Shaping a nanobody against the LexA repressor

The starting design is a 124-residue nanobody that sits on LexA, the repressor of the bacterial SOS response, through its CDR2 and CDR3 loops.

Target sequence: MRITDSVDLPLLGFIAAGSPIEPHTDSEASFKVSPEMISGKKRSYVLQVKGKSMIEDHIDDGDYVVIEETQNVTDGDIVVALLDNGLATLKRFYKELTRVRLEPANSSMSPIYATNVQIQGRVVGLIRKFQY

Starting nanobody: QVQLQESGGGLVQAGGSLRLSCAASGRTLSDYAMGWFRQAPGKEREFVAAINRDGGFTYDADSVKGRFAISRDNAKNTVYLQMNSLKPEDTAVYYCAADEFNLLLQSASFYAYWGQGTQVTVSS

The two are predicted to dock like this:
């Protein structure tokens, strides 16, 4: 009989629009999650959100996003994307004929259009801690 | 554990070219994103360029854009840095580094595996 069943995911850093991913100050930080939250076949990790670019999709500043490592994403997925200037962003992904459109979930912000982008993974989970 | 060894450094006049190599052993490089960093005396280790696992995506620091090119040959288990139009401010020890998360990050603290470095000196 198994008493516990969880997977440790590393907290790698912070993601903020228009910045490189910055390392987390506690390099040993991790989250225990249910195996059902993730694919057992792909690596996963956690980033902490800085800023409001996805607030209209209910991802707020300070939230933790669980990222599945994959380059194979579909339209509407929320992705971590690396631009060819080294900056990372959290946006909805849409493939267009000759380019990728990275759409914020914030009506005060504009899309990013790119022809050279690496999709580093997609959001598969959200963790929000409430402080009382 | 992957072990990394840089080579190809040396003394070169401004305007010249060098090609650095980073040979890997112990593990295949195809499992890693790779980066080049450099450190001049008295300065912090500085990001130079990164390449993803299959070589399909690269990017360079602004200070070297248009002059340096990172590439990889996974069959030879080697990463390269082609350095053209060298300037005295490019003088540094150059390090290759490997990261298992394919994230191509700019901060040295994200990279788990490092070579010992190769000196590049650019004279005026």
């Amino acid at each position: 009989m198994r008493i516990t069943d969880s997977v440790d995911l590393p907290l790698l850093g912070f993601i903020a629009a228009g910045s490189p991913i910055e390392p987390h100050t506690d390099s040993e930080a991790s989250f225990k999650v249910s195996p059902e939250m993730i694919s057992g076949k792909k690596r996963s990790y956690v980033l902490q959100v800085k800023g409001k670019s996805m607030i209209e999709d209910h991802i707020d500043d300070g939230d933790y996003v669980v990222i599945e490592e994959t380059q194979n994403v579909t339209d509407g997925d929320i992705v971590v994307a690396l631009l060819d200037n080294g900056l990372a962003t959290l946006k909805r992904f849409y493939k267009e004929l000759t380019r990728v459109r990275l759409e914020p979930a914030n009506s005060s912000m504009s899309p990013i259009y790119a022809t050279n982008v690496q999709i580093q993974g997609r959001v598969v989970g959200l963790i929000r801690k409430f402080q009382y | 554990q992957v072990q990394l060894q840089e080579s190809g450094g040396g003394l070169v006049q401004a305007g010249g070219s060098l090609r650095l190599s980073c040979a890997a052993s112990g593990r295949t490089l195809s499992d890693y994103a790779m980066g080049w960093f450099r450190q001049a005396p008295g300065k912090e280790r500085e990001f130079v360029a990164a390449i993803n696992r299959d070589g399909g995506f690269t990017y360079d620091a602004d200070s070297v854009k248009g002059r340096f090119a990172i590439s990889r040959d996974n069959a030879k288990n080697t990463v390269y840095l082609q350095m053209n139009s060298l300037k005295p401010e490019d003088t540094a020890v150059y390090y290759c580094a490997a990261d298992e998360f394919n994230l191509l990050l700019q901060s040295a603290s994200f990279y788990a595996y490092w070579g010992q470095g190769t000196q590049v000196t650019v004279s005026s």

Numbering runs sequentially along each chain, not by an antibody scheme. All structures and binding effects here come from computation, not measurement.

In CDR2, Phe57 and Tyr59 rest on the target around Leu82 and Asp84, Asn52 hydrogen-bonds to target Gln118, and Arg53 pairs with target Glu69. In CDR3, Glu100 forms a salt bridge with target Arg43, Phe101 lies against target Pro10, Leu12, Arg43 and Tyr45, and Leu103 meets target Tyr45 and Gln120. Phe110 covers the target loop from Ile21 to Pro23.

Each candidate carries substitutions in the nanobody and is compared with the template, the best design so far.

1. The Phe57Ser and Asn102Ser candidate shows greatly reduced predicted binding. No reliable pose emerges. In the template, Phe57 spans target Leu82, Asp84 and Asn116 to Gln118, a surface that serine is probably too small to cover. Asn102 bonds to target Gln118 through its backbone, so its side chain's role is unclear.

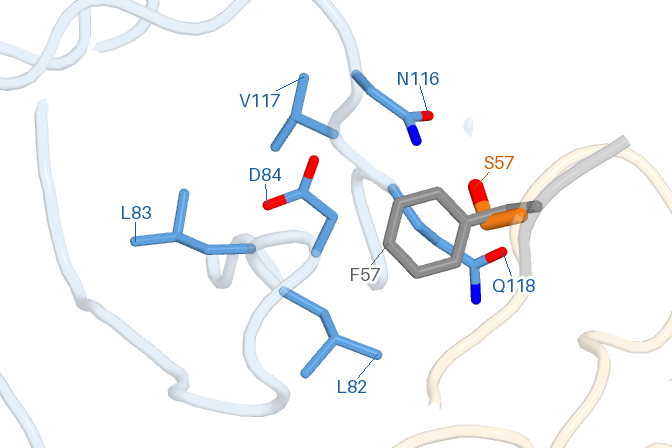
Phe57Ser laid onto the template's pose near target Leu82 and Gln118, with the old side chain gray, the new one orange and target residues blue. Each close-up shows one of several predicted models, with close polar atoms joined by dashes; the text counts only contacts that most of the models share.

2. With Phe101Pro and Phe110Tyr, the nanobody likely ranks far below the template. Its placement is uncertain. Proline removes the aromatic ring beside target Pro10, Leu12 and Tyr45 and constrains the backbone, while tyrosine adds a hydroxyl to the ring that lay on target Ile21 to Pro23. Either could be responsible.

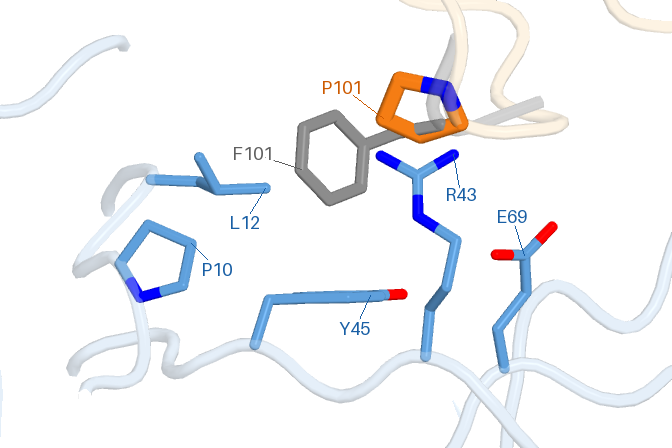
Phe101Pro laid onto the template's pose, with target Pro10, Leu12, Arg43 and Tyr45.

3. The Tyr59Leu and Phe101Tyr candidate is predicted to engage the target more strongly than the template does. Leu59 still touches target Leu82, Asp84 and Gly86, and Tyr101 keeps the neighbors of Phe101. A ring that can also hydrogen-bond may suit the mixed surface of target Leu12 and Arg43, but the unchanged contacts do not explain the gain. This becomes the template.

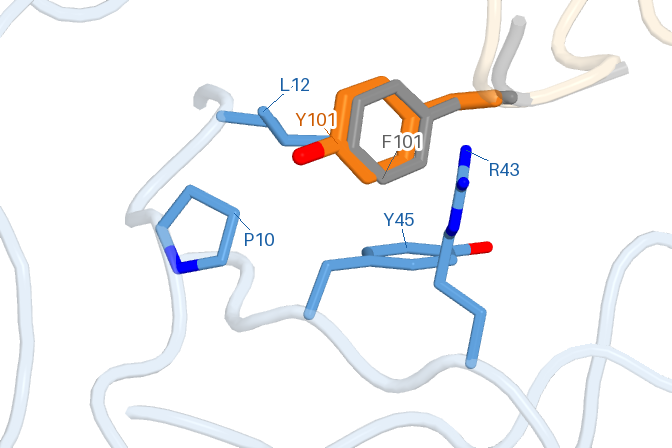
Phe101Tyr among target Pro10, Leu12, Arg43 and Tyr45.

4. The sequence containing Leu103Met and Ser109Lys is expected to bind more tightly. Met103 keeps the contact with target Tyr45 and the backbone hydrogen bond to target Gln120, though it no longer packs against the latter. Where Ser109 only grazed target Pro23, Lys109 settles against it, plausibly through its long hydrocarbon stem. Both substitutions carry forward.

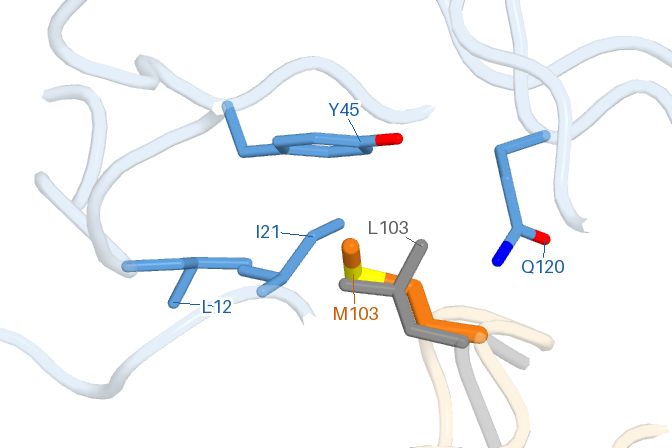
Leu103Met with target Leu12, Ile21, Tyr45 and Gln120.

5. In the model, Gln106Thr with Lys109Tyr likely diminishes binding. Position 106 trades a glancing contact with target Gly86 for one with target Pro20. Tyr109 keeps target Pro23 and adds Ser27, but the nanobody's Leu59 leaves target Leu82. That lost hydrophobic contact may contribute. The template stays.

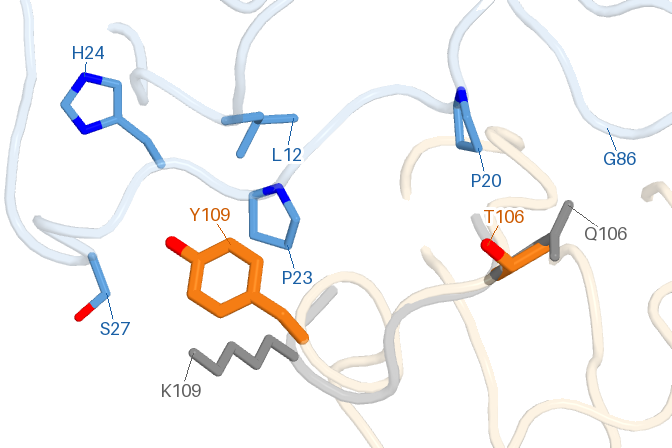
Lys109Tyr and Gln106Thr with target Pro20, Pro23, Ser27 and Gly86.

6. As a result of Leu59Tyr and Asn102Ala, much predicted affinity is lost. Tyr59 lies on target Asp84, Asn85 and Gly86, missing Leu82. Ala102 lacks the backbone bond to target Gln118, and Glu100 loses its packing and salt bridge with target Arg43. Since the starting design accommodates Tyr59, a disturbed CDR3 is a plausible cause, though unproven.

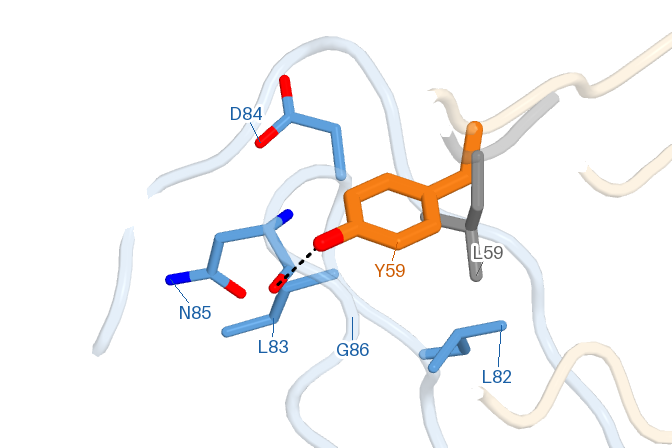
Leu59Tyr beside target Leu82, Asp84, Asn85 and Gly86.

7. The Asp99Ser, Met103Leu and Phe110Val candidate shows greatly improved predicted binding. Position 99 has no lasting target contact before or after. Leu103 gives up the backbone bond to target Gln120 but packs against that residue, Ile21 and Tyr45. The smaller Val110 meets target Leu12 instead of Ile21 to Pro23.

CDR2 adjusts too: Thr58 forms a backbone-to-backbone hydrogen bond with target Gly86, Phe57 gains target Leu83, and Leu59 exchanges target Leu82 and Asp84 for Pro20. Glu100 loses its salt bridge. The gain may reflect a better seating of both loops, and no single substitution can claim it. This is the new template.

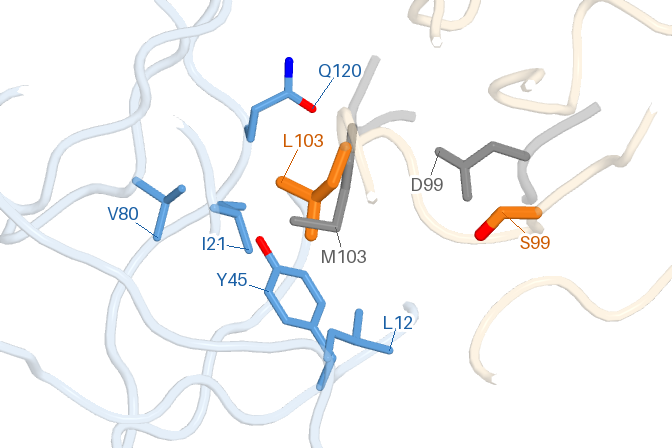
Met103Leu and Asp99Ser, with target Leu12, Ile21, Tyr45 and Gln120.

8. With Tyr101Leu and Leu103Met, the nanobody likely ranks well below the template. The model cannot place it reliably. Methionine at 103 belonged to an earlier improvement, so suspicion falls on Leu101, which is hydrophobic but offers no flat ring to target Pro10, Arg43 and Tyr45. Methionine might also suit the reseated loop less well.

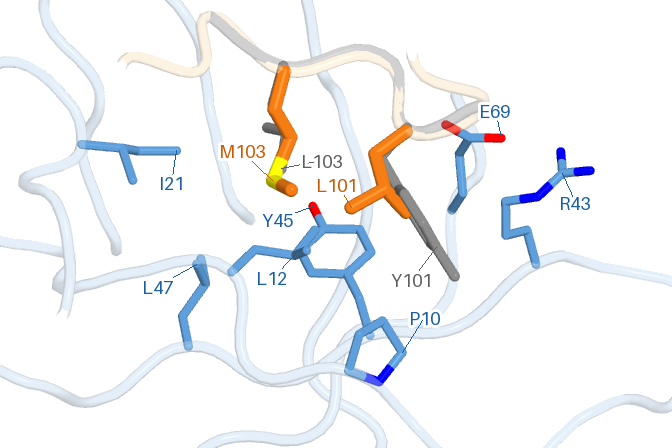
Tyr101Leu and Leu103Met laid onto the template's pose, with target Pro10, Ile21, Arg43 and Tyr45.

9. The Asn52Ala and Phe57Ala candidate is predicted to engage the target far less strongly. Ala52 has no side chain able to hydrogen-bond to target Gln118, and Ala57 only brushes the patch that the ring covered. The nanobody's Asp54 picks up Gln118, but Thr58 and Leu59 both let go of target Gly86. Shortening these side chains appears to unseat CDR2.

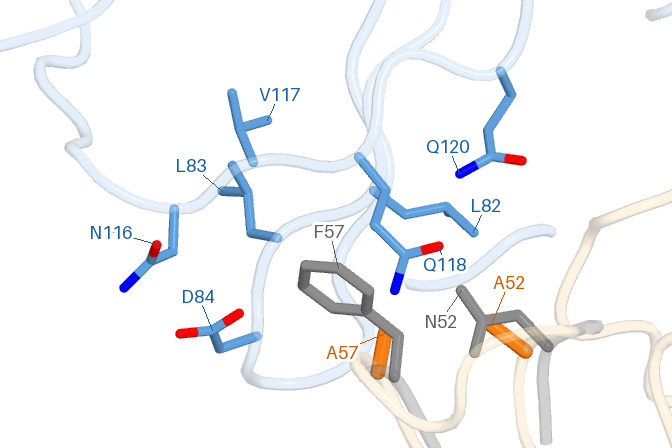
Phe57Ala and Asn52Ala with target Leu82, Leu83, Val117 and Gln118.

10. The sequence containing Leu29Ile, Leu104Pro and Val110Tyr is expected to bind much more loosely. It yields no dependable pose. Leu29, in CDR1, has no regular target contact to lose. Proline may distort CDR3 where Leu104 touched target Gly86, and tyrosine may be too bulky where Val110 met target Leu12.

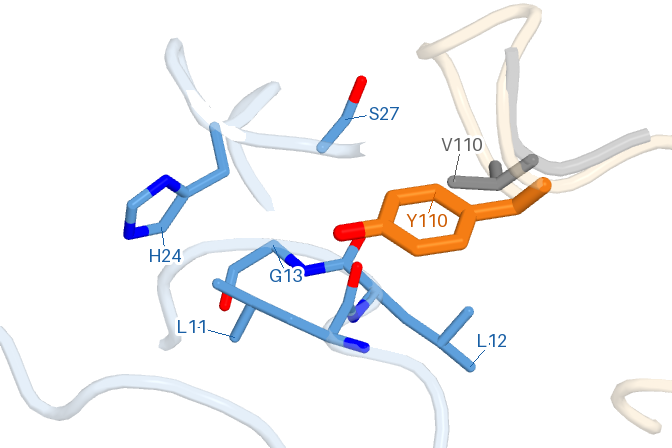
Val110Tyr laid onto the template's pose near target Leu11, Leu12 and His24.

11. According to the model, Ala33Ser with Tyr101Arg likely diminishes binding greatly. Position 33 stays clear of the target. Arg101 abandons target Pro10, Leu12 and Tyr45 and pairs with target Glu69, close to the like charge of target Arg43. Glu100 regains its salt bridge, but Arg53 loses its own and Thr58 loses its backbone bond. New charge pairs apparently do not replace the ring's packing.

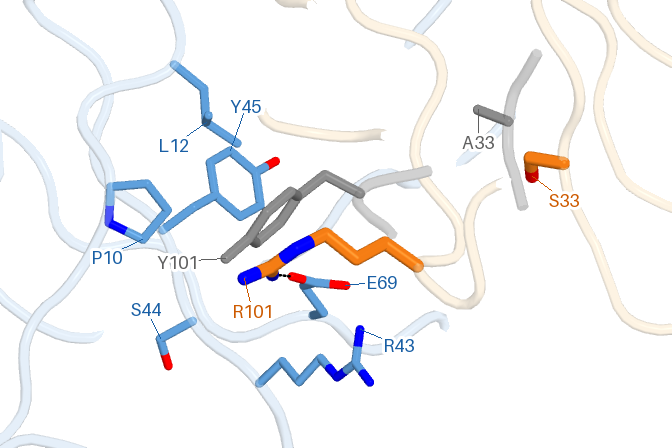
Tyr101Arg and Ala33Ser, with target Arg43, Tyr45 and Glu69.

12. Following Phe57Tyr and Thr58Ile, a great deal of predicted affinity is lost. Tyr57 keeps target Leu82 and reaches Gly86, but leaves Leu83 and Asn116 to Gln118. Ile58 lacks the backbone bond to target Gly86, and Leu59 loses its contacts. Either the added hydroxyl or the bulkier neighbor may displace CDR2, so keeping a ring at 57 is not enough in this pairing.

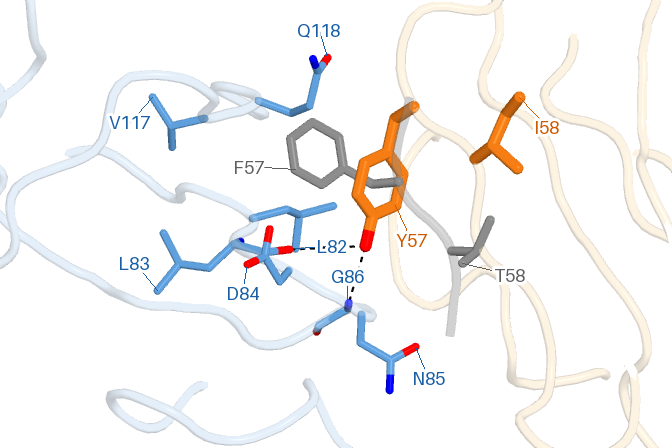
Phe57Tyr and Thr58Ile with target Leu82, Leu83, Gly86 and Gln118.

13. The Leu104Thr, Leu105Trp and Lys109Arg candidate shows sharply reduced predicted binding. Thr104 leaves target Gly86 to hydrogen-bond with Gln118. Trp105 keeps target Leu12 and Ile21 and adds Leu47 and a bond to Gln120, while Arg109, like the lysine, merely skims the target. The pose shifts, however, and Asn52 and Thr58 lose their hydrogen bonds. The CDR3 gains seem to come at the expense of CDR2.

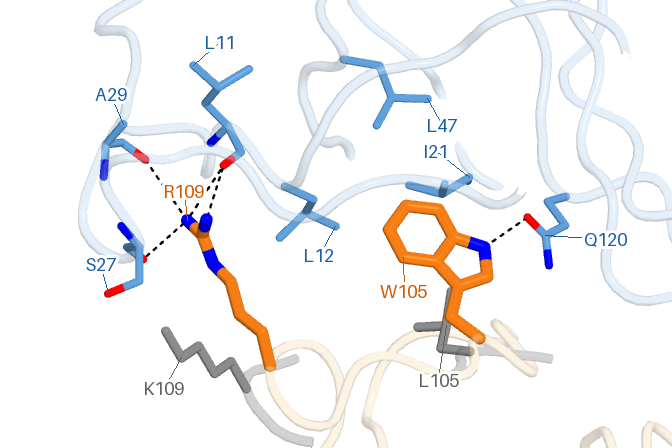
Leu105Trp and Lys109Arg, with the old binder laid onto the new pose, near target Leu12, Ile21, Leu47 and Gln120.

14. With Leu103Ile and Gln106Trp, the nanobody likely ranks far beneath the template. Ile103 holds target Ile21 and Tyr45 but loses Gln120. Trp106 lies on target Ile21 and Pro23, without the glutamine's hydrogen bond to the Ile21 backbone. The pose moves, parting Asn52 from target Gln118 and Phe57 from target Leu83 and Asn116. Extra bulk or altered branching may be the cause.

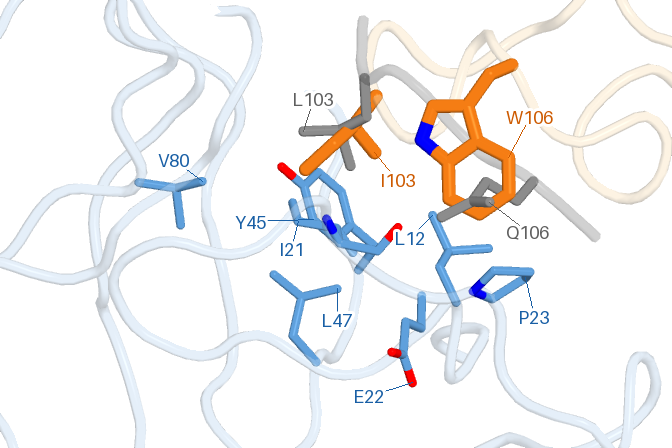
Leu103Ile and Gln106Trp with target Ile21, Pro23 and Tyr45.

15. The Phe57Ser and Asn102Leu candidate is predicted to engage the target much less strongly. No trustworthy pose is found. Serine again removes the ring from the patch around target Leu82, and leucine replaces a polar residue whose backbone now bonds to target Glu69. As in candidate 1, the two effects cannot be separated.

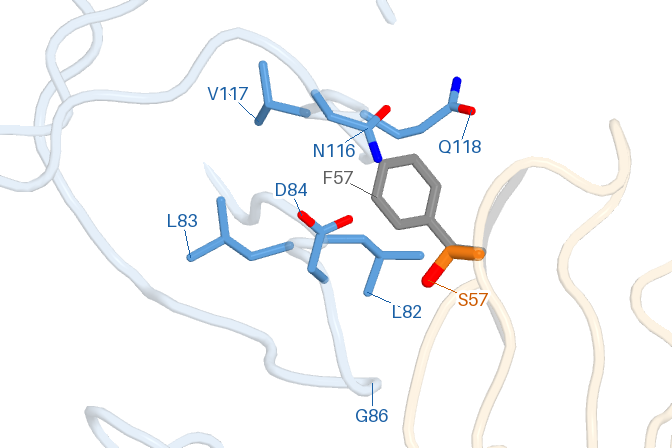
Phe57Ser laid onto the template's pose, with target Leu82, Leu83, Val117 and Gln118.

16. The sequence containing Glu100Gln and Tyr101Val is expected to bind far more loosely. Its position on LexA is unresolved. Glutamine removes a negative charge beside target Arg43, though the template has no salt bridge there. Valine is probably too short to span target Pro10, Leu12, Arg43 and Tyr45.

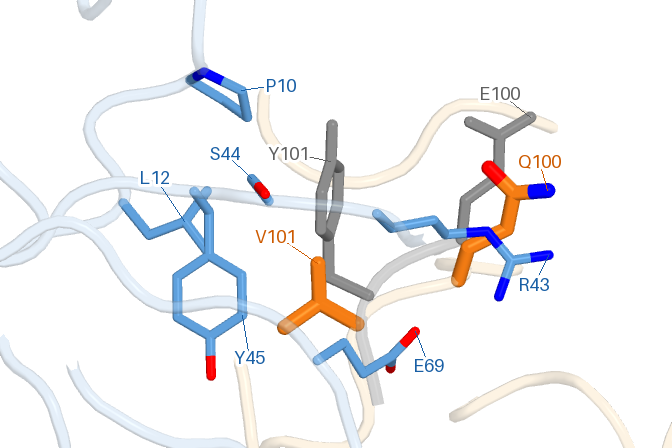
Tyr101Val and Glu100Gln laid onto the template's pose, with target Pro10, Leu12, Arg43 and Tyr45.

17. In the model, Leu103Phe with Ser107Phe likely weakens binding greatly. Phe103 keeps target Tyr45 and Gln120 but trades Ile21 for Glu69. Phe107 spreads across target Ile21 to Pro23, where serine met only Pro23. The nanobody shifts, Asn52 loses its bond, and Phe57 loses target Leu83 and Asn116. The larger rings may pry CDR2 out of place.

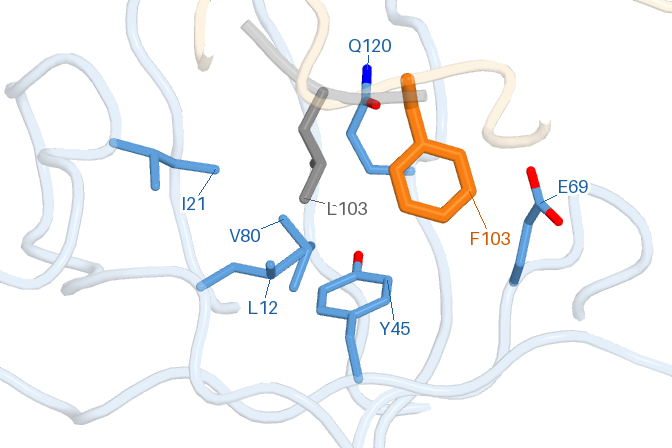
Leu103Phe with target Ile21, Tyr45, Glu69 and Gln120.

The best design is candidate 7, with a confidently modelled interface and predicted binding far above the start. It carries Tyr59Leu, Asp99Ser, Phe101Tyr, Ser109Lys and Phe110Val, with position 103 restored to leucine.

Final nanobody: QVQLQESGGGLVQAGGSLRLSCAASGRTLSDYAMGWFRQAPGKEREFVAAINRDGGFTLDADSVKGRFAISRDNAKNTVYLQMNSLKPEDTAVYYCAASEYNLLLQSAKVYAYWGQGTQVTVSS

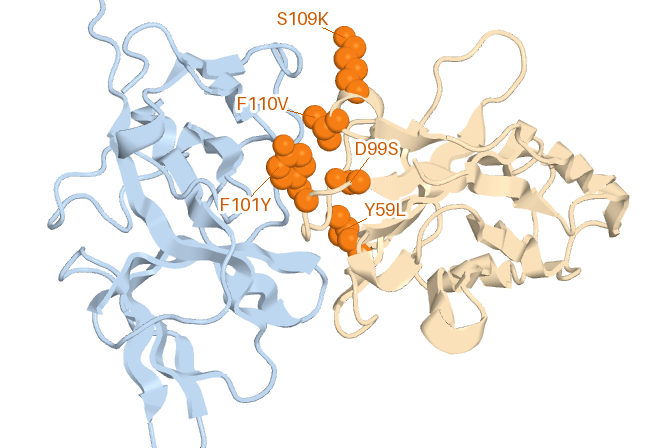
The final complex, with LexA pale blue, the nanobody pale orange and side chains that differ from the start as orange spheres.

Because substitutions always come in groups, the preferences of LexA are inferred. The predictions favor two aromatic anchors on the nanobody: phenylalanine at 57, over target Leu82, Leu83 and Asn116 to Gln118, and tyrosine or phenylalanine at 101, against target Pro10, Leu12, Arg43 and Tyr45. Around them they favor moderate aliphatic side chains, with leucine at 59, 103, 104 and 105 and valine at 110. They also favor keeping Asn102 and the polar links from Asn52 to target Gln118, Arg53 to target Glu69, and Thr58 and Gln106 to the target's backbone.

The predictions disfavor small residues at 57, non-aromatic residues at 101, proline at 101 or 104, and large rings at 103 and 105 to 107. Added CDR3 contacts or salt bridges do not improve predicted binding when they come with a loosened CDR2.